# A minibinder against an archaeal sliding clamp

The target is an archaeal DNA polymerase sliding clamp, a protein that encircles DNA and tethers the polymerase to it. The sequence used here may represent a single domain.

The site centers on an exposed strand of the target, with a largely nonpolar helix face on one side and proline-containing loops on the other. The binder has 73 residues, forming two helices and four strands. All structures and outcomes described here come from computation, not from experiment.

Target: MRLIESSASDTPLPKISYDAKIGLTSTAFDKILGDVQVVSDYLTITATPSKAEFSGKGDSGEVVIDLEKGMEELTDISVEQDSTGTYSLEYLNPIVKAVGTSAGSVTCEYSTAKPLRIEFKVANMGRIHFYLAPRVES

Starting binder: SEDDLLAFLLSGENAFVRIDKFIASNEEEERLALRIIRKLIEHFPKNAEIRFSRKELPDGKSRFDMEILKYPQ

Initially, binder strand 1 pairs with the target backbone at H129, Y131 and A133, and strand 2 pairs at target M125. Binder helix 1 lies near target P14 and P115, while helix 2 meets the target helix around I95.

Each candidate is built on, and compared with, the template, meaning the best design so far. All changes are in the binder, and target residues are labeled as such.

## The binder helices and their surroundings

The first candidate carries L6I, L9K and L40A. In the template, L6 rests against target I16, L9 against target P115 and Y131, and L40 against target I95 and A98. The combination is predicted to be damaging. I6 shifts to target P14, K9 finds no steady partner, and A40 only grazes the target helix. Replacing leucines with a charged residue and a tiny one probably leaves nonpolar surface uncovered.

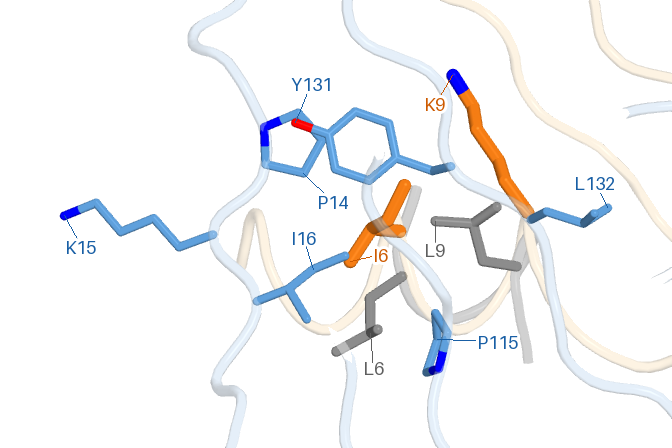
L6I and L9K near target P14, I16, P115 and Y131, with old side chains in gray, new ones in orange and target residues in blue. Only one of the repeated predictions is pictured each time, with dashes for its possible hydrogen bonds; the text goes by what most predictions agree on, which may be fewer bonds.

A24S, F52H and P72Y alter residues that only brush the target: A24 at target M125, F52 at target L3 and I4, and P72 at target Y91. This candidate is predicted to be tolerated, and the template stays. Y72 settles against target Y91, S24 remains marginal and H52 has no steady contact. An added contact at the rim evidently need not improve a design.

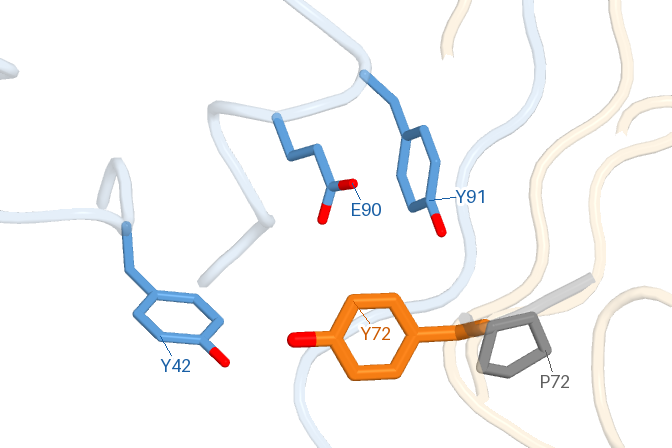
P72Y beside target Y42, E90 and Y91.

Next come L40V, F44I and E49W. L40 covers target I95 and A98, F44 covers target P94 and I95, and E49 has no steady partner. The candidate ranks worse. V40 and I44 hardly reach the target helix, and W49 only skims target R2. Although the helix 2 replacements are still hydrophobic, they seem too small together to span the gap.

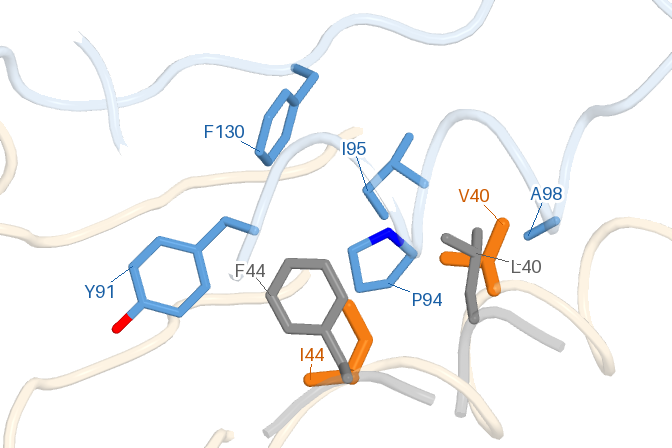
L40V and F44I facing target Y91, P94, I95, A98 and F130.

## Along the paired strands

L9I and I19E replace the leucine lying on target P115 and Y131 and the isoleucine lying on target I128. The pair is computed to be unfavorable. Both new residues keep those partners, but L40 loses target I95. One plausible cost is the placement of a carboxylate against a nonpolar side chain, though L9I may also contribute.

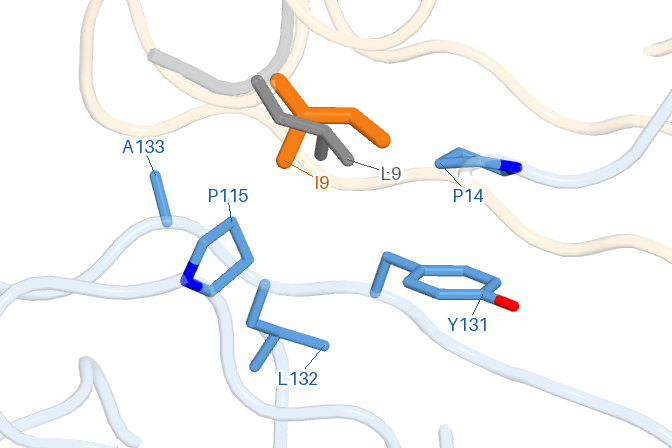
L9I among target P14, P115, Y131 and A133.

In the candidate with I23V and Q73V, I23 is the residue that hydrogen-bonds backbone to backbone with target M125, while Q73 has no steady contact. The ranking is essentially unchanged, so the template remains. V23 keeps the bond, as expected for a main-chain interaction and a similar strand-friendly residue, and V73 stays free of the target.

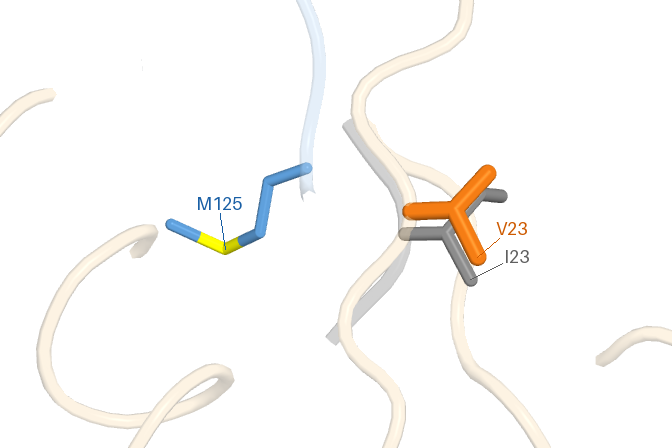
I23V next to target M125.

N14Y alters the residue paired with the backbone of target A133, and A33L alters one that lightly touches target M125. Together they are predicted to be damaging. Y14 preserves the pairing, and L33 has no steady contact despite its greater size. These contacts do not explain the decline.

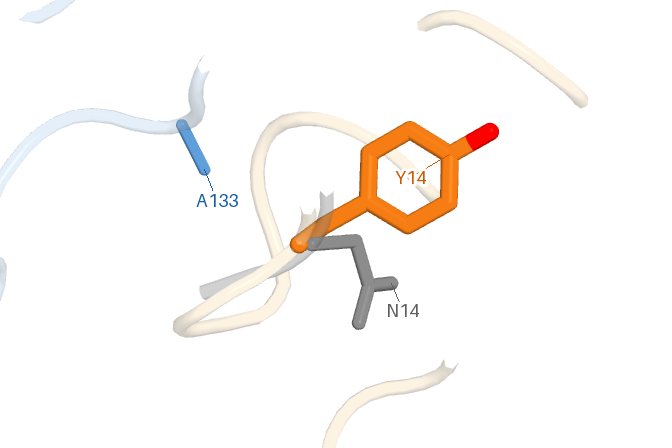
N14Y next to target A133.

Another candidate combines F16Y and E67D. F16 both pairs with the backbone of target Y131 and lies against that residue, whereas E67 just brushes target T11. The result is computed to be favorable, and both changes enter the template. Y16 retains both interactions, D67 meets target A8, and R18 now leans on target H129. Tyrosine keeps the aromatic surface while adding a polar tip, and the shorter acid may fit the loop better, but their contributions cannot be separated.

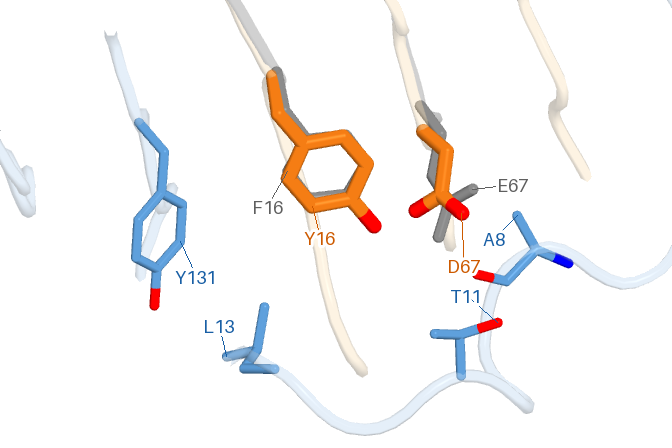
F16Y and E67D with target A8, T11, L13 and Y131.

## Helix 2 and the neighboring strands

E29V, I41V and F44V all fall in helix 2. E29 lies along target M125, F44 touches target I95, and I41 has no steady target contact. This candidate ranks far worse. V29 scarcely reaches target M125, V44 loses the target, and F22 slips off target R127 and I128, although K70 gains a hydrogen bond to target Y91. Lost reach is a likely cause, and valine's low helix propensity may add to it.

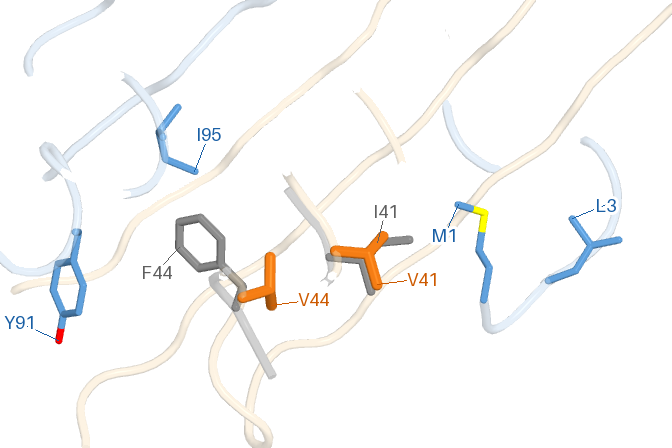
F44V and I41V with target M1, L3, Y91 and I95.

D4A, F22L and D59E involve one interface residue, F22, which spreads across target V122 and M125 through I128. Neither aspartate has a steady partner. The set is predicted to be tolerated, with no clear gain, and is not carried forward. L22 holds target V122, M125 and G126 but gives up target R127 and I128, suggesting that the ring's full coverage is dispensable.

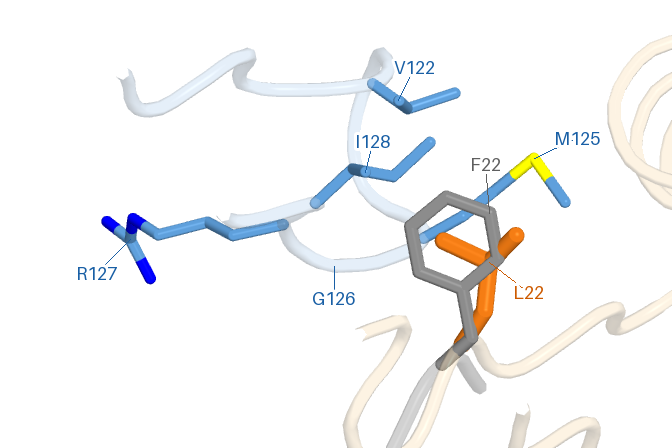
F22L against target V122, M125, G126, R127 and I128.

I19W and Y71I change the residue on target I128 and one that grazes target Y91. The candidate is computed to be unfavorable. W19 still contacts target I128, but I71 has no steady partner, F22 loses target R127 and F44 loses target I95. The bulky indole may disturb nearby packing. Together with I19E, this hints that position 19 prefers a compact nonpolar residue, though neither change appears alone.

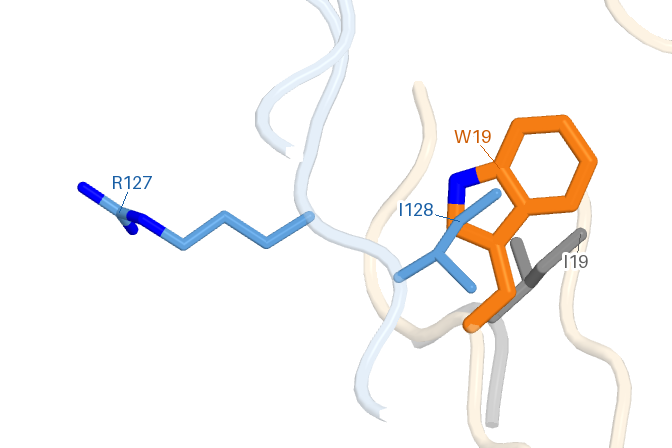
I19W near target R127 and I128, with the old binder superimposed on the new pose.

V17L, R18E and L40H arrive together. V17 sits on target I95 and F130, and L40 on target I95 and A98. R18 pairs with target H129, hydrogen-bonds to the backbone of target T11 and also touches target L13. The candidate is predicted to be severely damaging. L17 additionally reaches target I128, E18 keeps the pairing but loses target T11, and H40 retains only target I95. Crowding at 17, an acid near target D10 and a polar ring on a nonpolar patch are all possible causes.

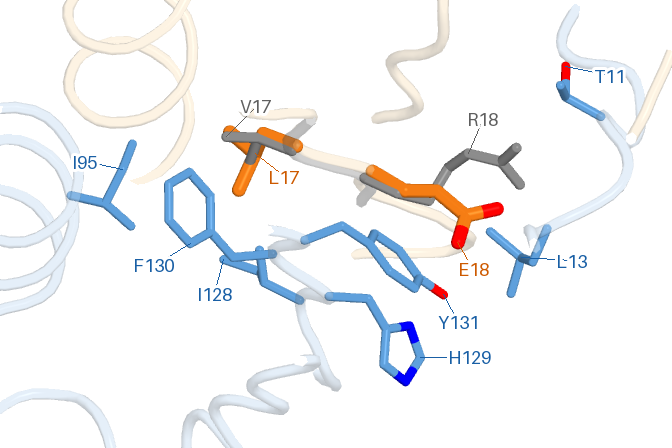
R18E and V17L among target T11, L13, I95, I128, H129 and F130.

D4A and F22L return, now with N14A. D4 has no steady contact, N14 pairs with target A133, and F22 spans target V122 and M125 through I128. This candidate ranks better and becomes the template. A14 keeps the pairing, L22 touches target M125 and G126, and D67 gains a hydrogen bond to the backbone of target S9. Since D4A and F22L were neutral alongside D59E, N14A is the likeliest contributor, although its own contacts offer no explanation.

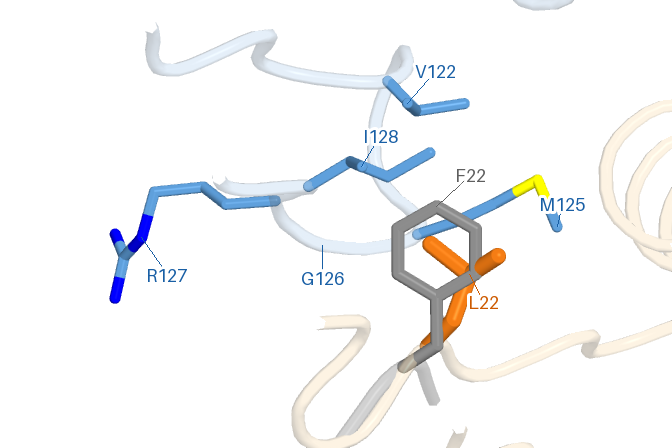
F22L with target V122, M125, G126, R127 and I128.

## Where the binder helices meet the target

L40I, F44Y and P45K cluster toward the end of helix 2. L40 contacts target I95 and A98, F44 contacts target Y91 and I95, and P45 touches target Y91. The combination is predicted to be advantageous, and all three changes join the template. Y44 nestles among target Y91, P94, I95 and F130 and hydrogen-bonds to the backbone of target Y91 and I95. I40 keeps target I95, while K45 has no steady contact. Tyrosine plausibly supplies the reach that isoleucine and valine lacked at 44, plus a hydroxyl for the target's main chain, but F44Y is not tested alone.

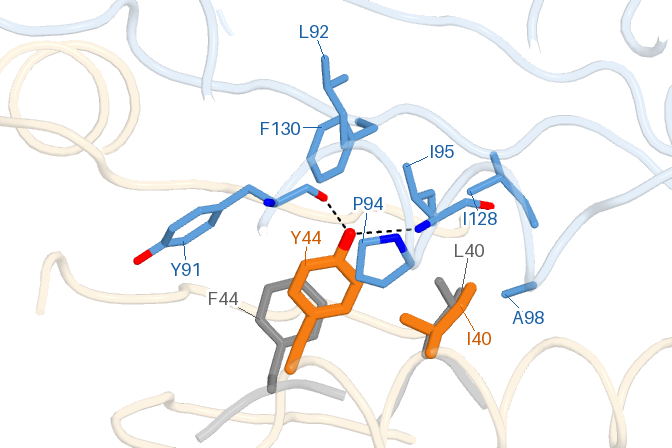
F44Y and L40I against target Y91, P94, I95, A98 and F130.

L5I changes the leucine resting on target P14, and D59E changes a loop residue with no steady partner. The pair is computed to be neutral, leaving the template in place. I5 still meets target P14, so either aliphatic shape seems adequate there. R18 loses its hold on target S9 at no evident cost.

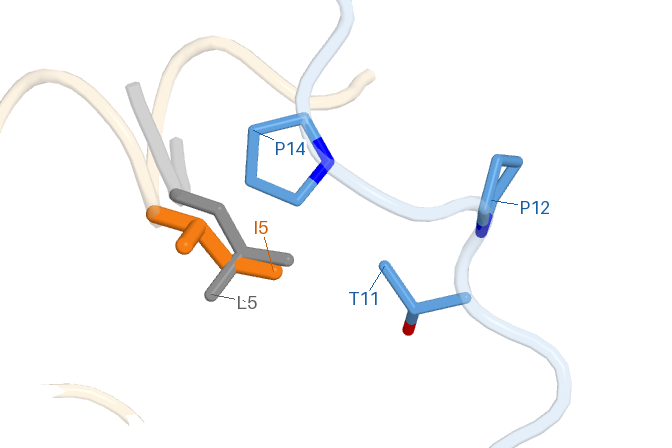
L5I beside target T11, P12 and P14.

With L5F, I36V and F52L, the old residues differ in exposure to the target. L5 touches target P14, I36 loosely borders target A98, V99, S102, V122 and I128, and F52 has no steady contact. The candidate ranks worse. F5 keeps target P14, V36 contacts target V99, and R18 again loses target S9. The contacts give no clear reason, but smaller side chains at 36 and 52 might loosen the binder's own core.

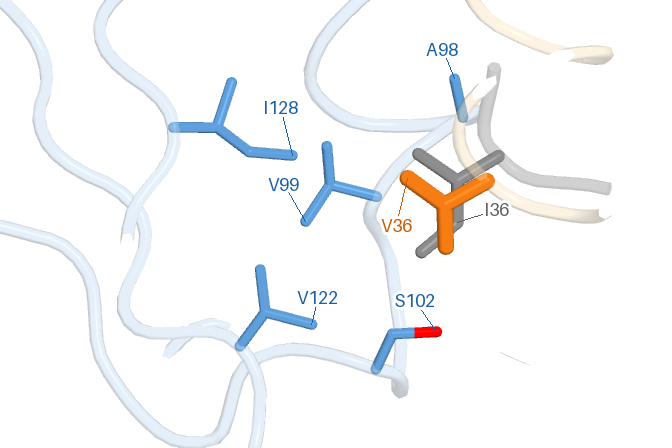
I36V facing target A98, V99, S102, V122 and I128.

## Strand 1 and its neighbors

E2I, A14Y and R18S come next. E2 touches target P14 and hydrogen-bonds to the backbone of target K15, and A14 pairs with target A133. R18 pairs with target H129, lies on target L13 and bonds to the backbone of target S9 and T11. The changes are predicted to be tolerated, and the template is kept. The pose shifts, with I2 moving to target Y131, while Y14 and S18 preserve their backbone pairing. Arginine's side-chain bonds thus seem replaceable, so their loss alone is unlikely to explain the R18E candidate. Nor is tyrosine at 14 always harmful.

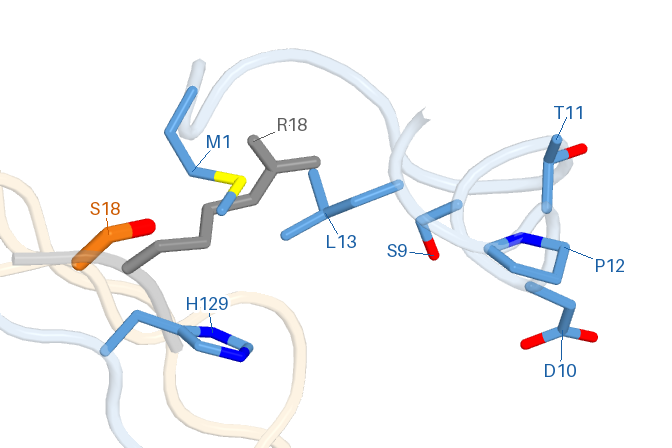
R18S near target S9, D10, T11, L13 and H129.

V17Y, I23V and S53F replace a valine on target F130, the residue paired with target M125, and a serine grazing target I4. The candidate is computed to be strongly unfavorable. Y17 contacts target I95 and F130 and hydrogen-bonds to the backbone of target Y91, while Y44 loses target I95 and F130. V23 keeps its pairing and F53 touches target I4. The two tyrosines probably compete for one space. I23V was tolerated earlier, but S53F may share responsibility.

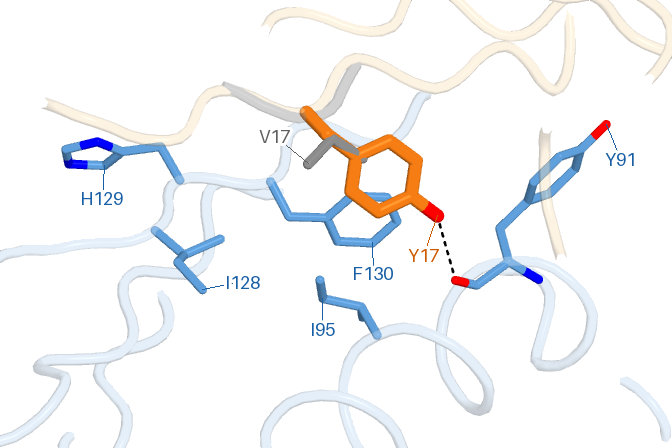
V17Y among target Y91, I95, I128, H129 and F130.

## The interface as a whole

The best design is the template carrying D4A, N14A, F16Y, F22L, L40I, F44Y, P45K and E67D. It ranks far better than the start, and its interface is predicted with confidence.

Final binder: SEDALLAFLLSGEAAYVRIDKLIASNEEEERLALRIIRKIIEHYKKNAEIRFSRKELPDGKSRFDMDILKYPQ

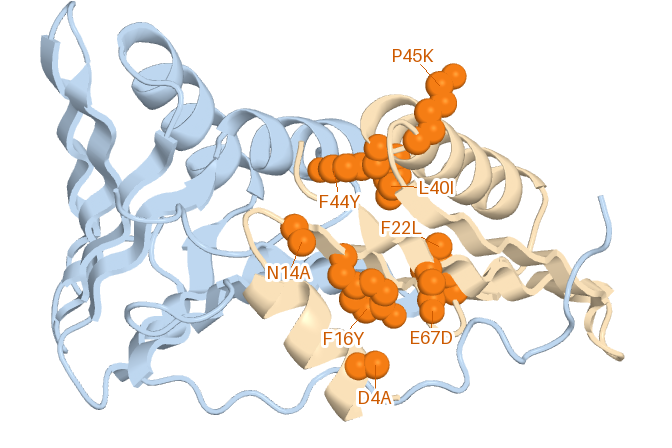
The final complex, with the target in pale blue, the binder in pale orange and side chains that differ from the start as orange spheres.

The predictions favor a binder that pairs its backbone with target M125, H129, Y131 and A133, through positions 23, 18, 16 and 14, and covers the nonpolar surface on either side. Along these strands they favor an aromatic residue at 16 against target Y131, a small valine at 17 over target F130, and isoleucine at 19 on target I128. Positions 14, 18, 22 and 23 allow some variation.

On the flanks, the models favor leucine at 9 against target P115 and Y131, leucine or isoleucine at 40 against target I95, and an aromatic at 44, preferably a tyrosine able to reach the target helix's backbone. Since every change was tested in combination, the warnings are inferences: avoid shrinking 40 and 44, enlarging 17 or 19, placing charges at 9 or 19, or putting an acid at 18.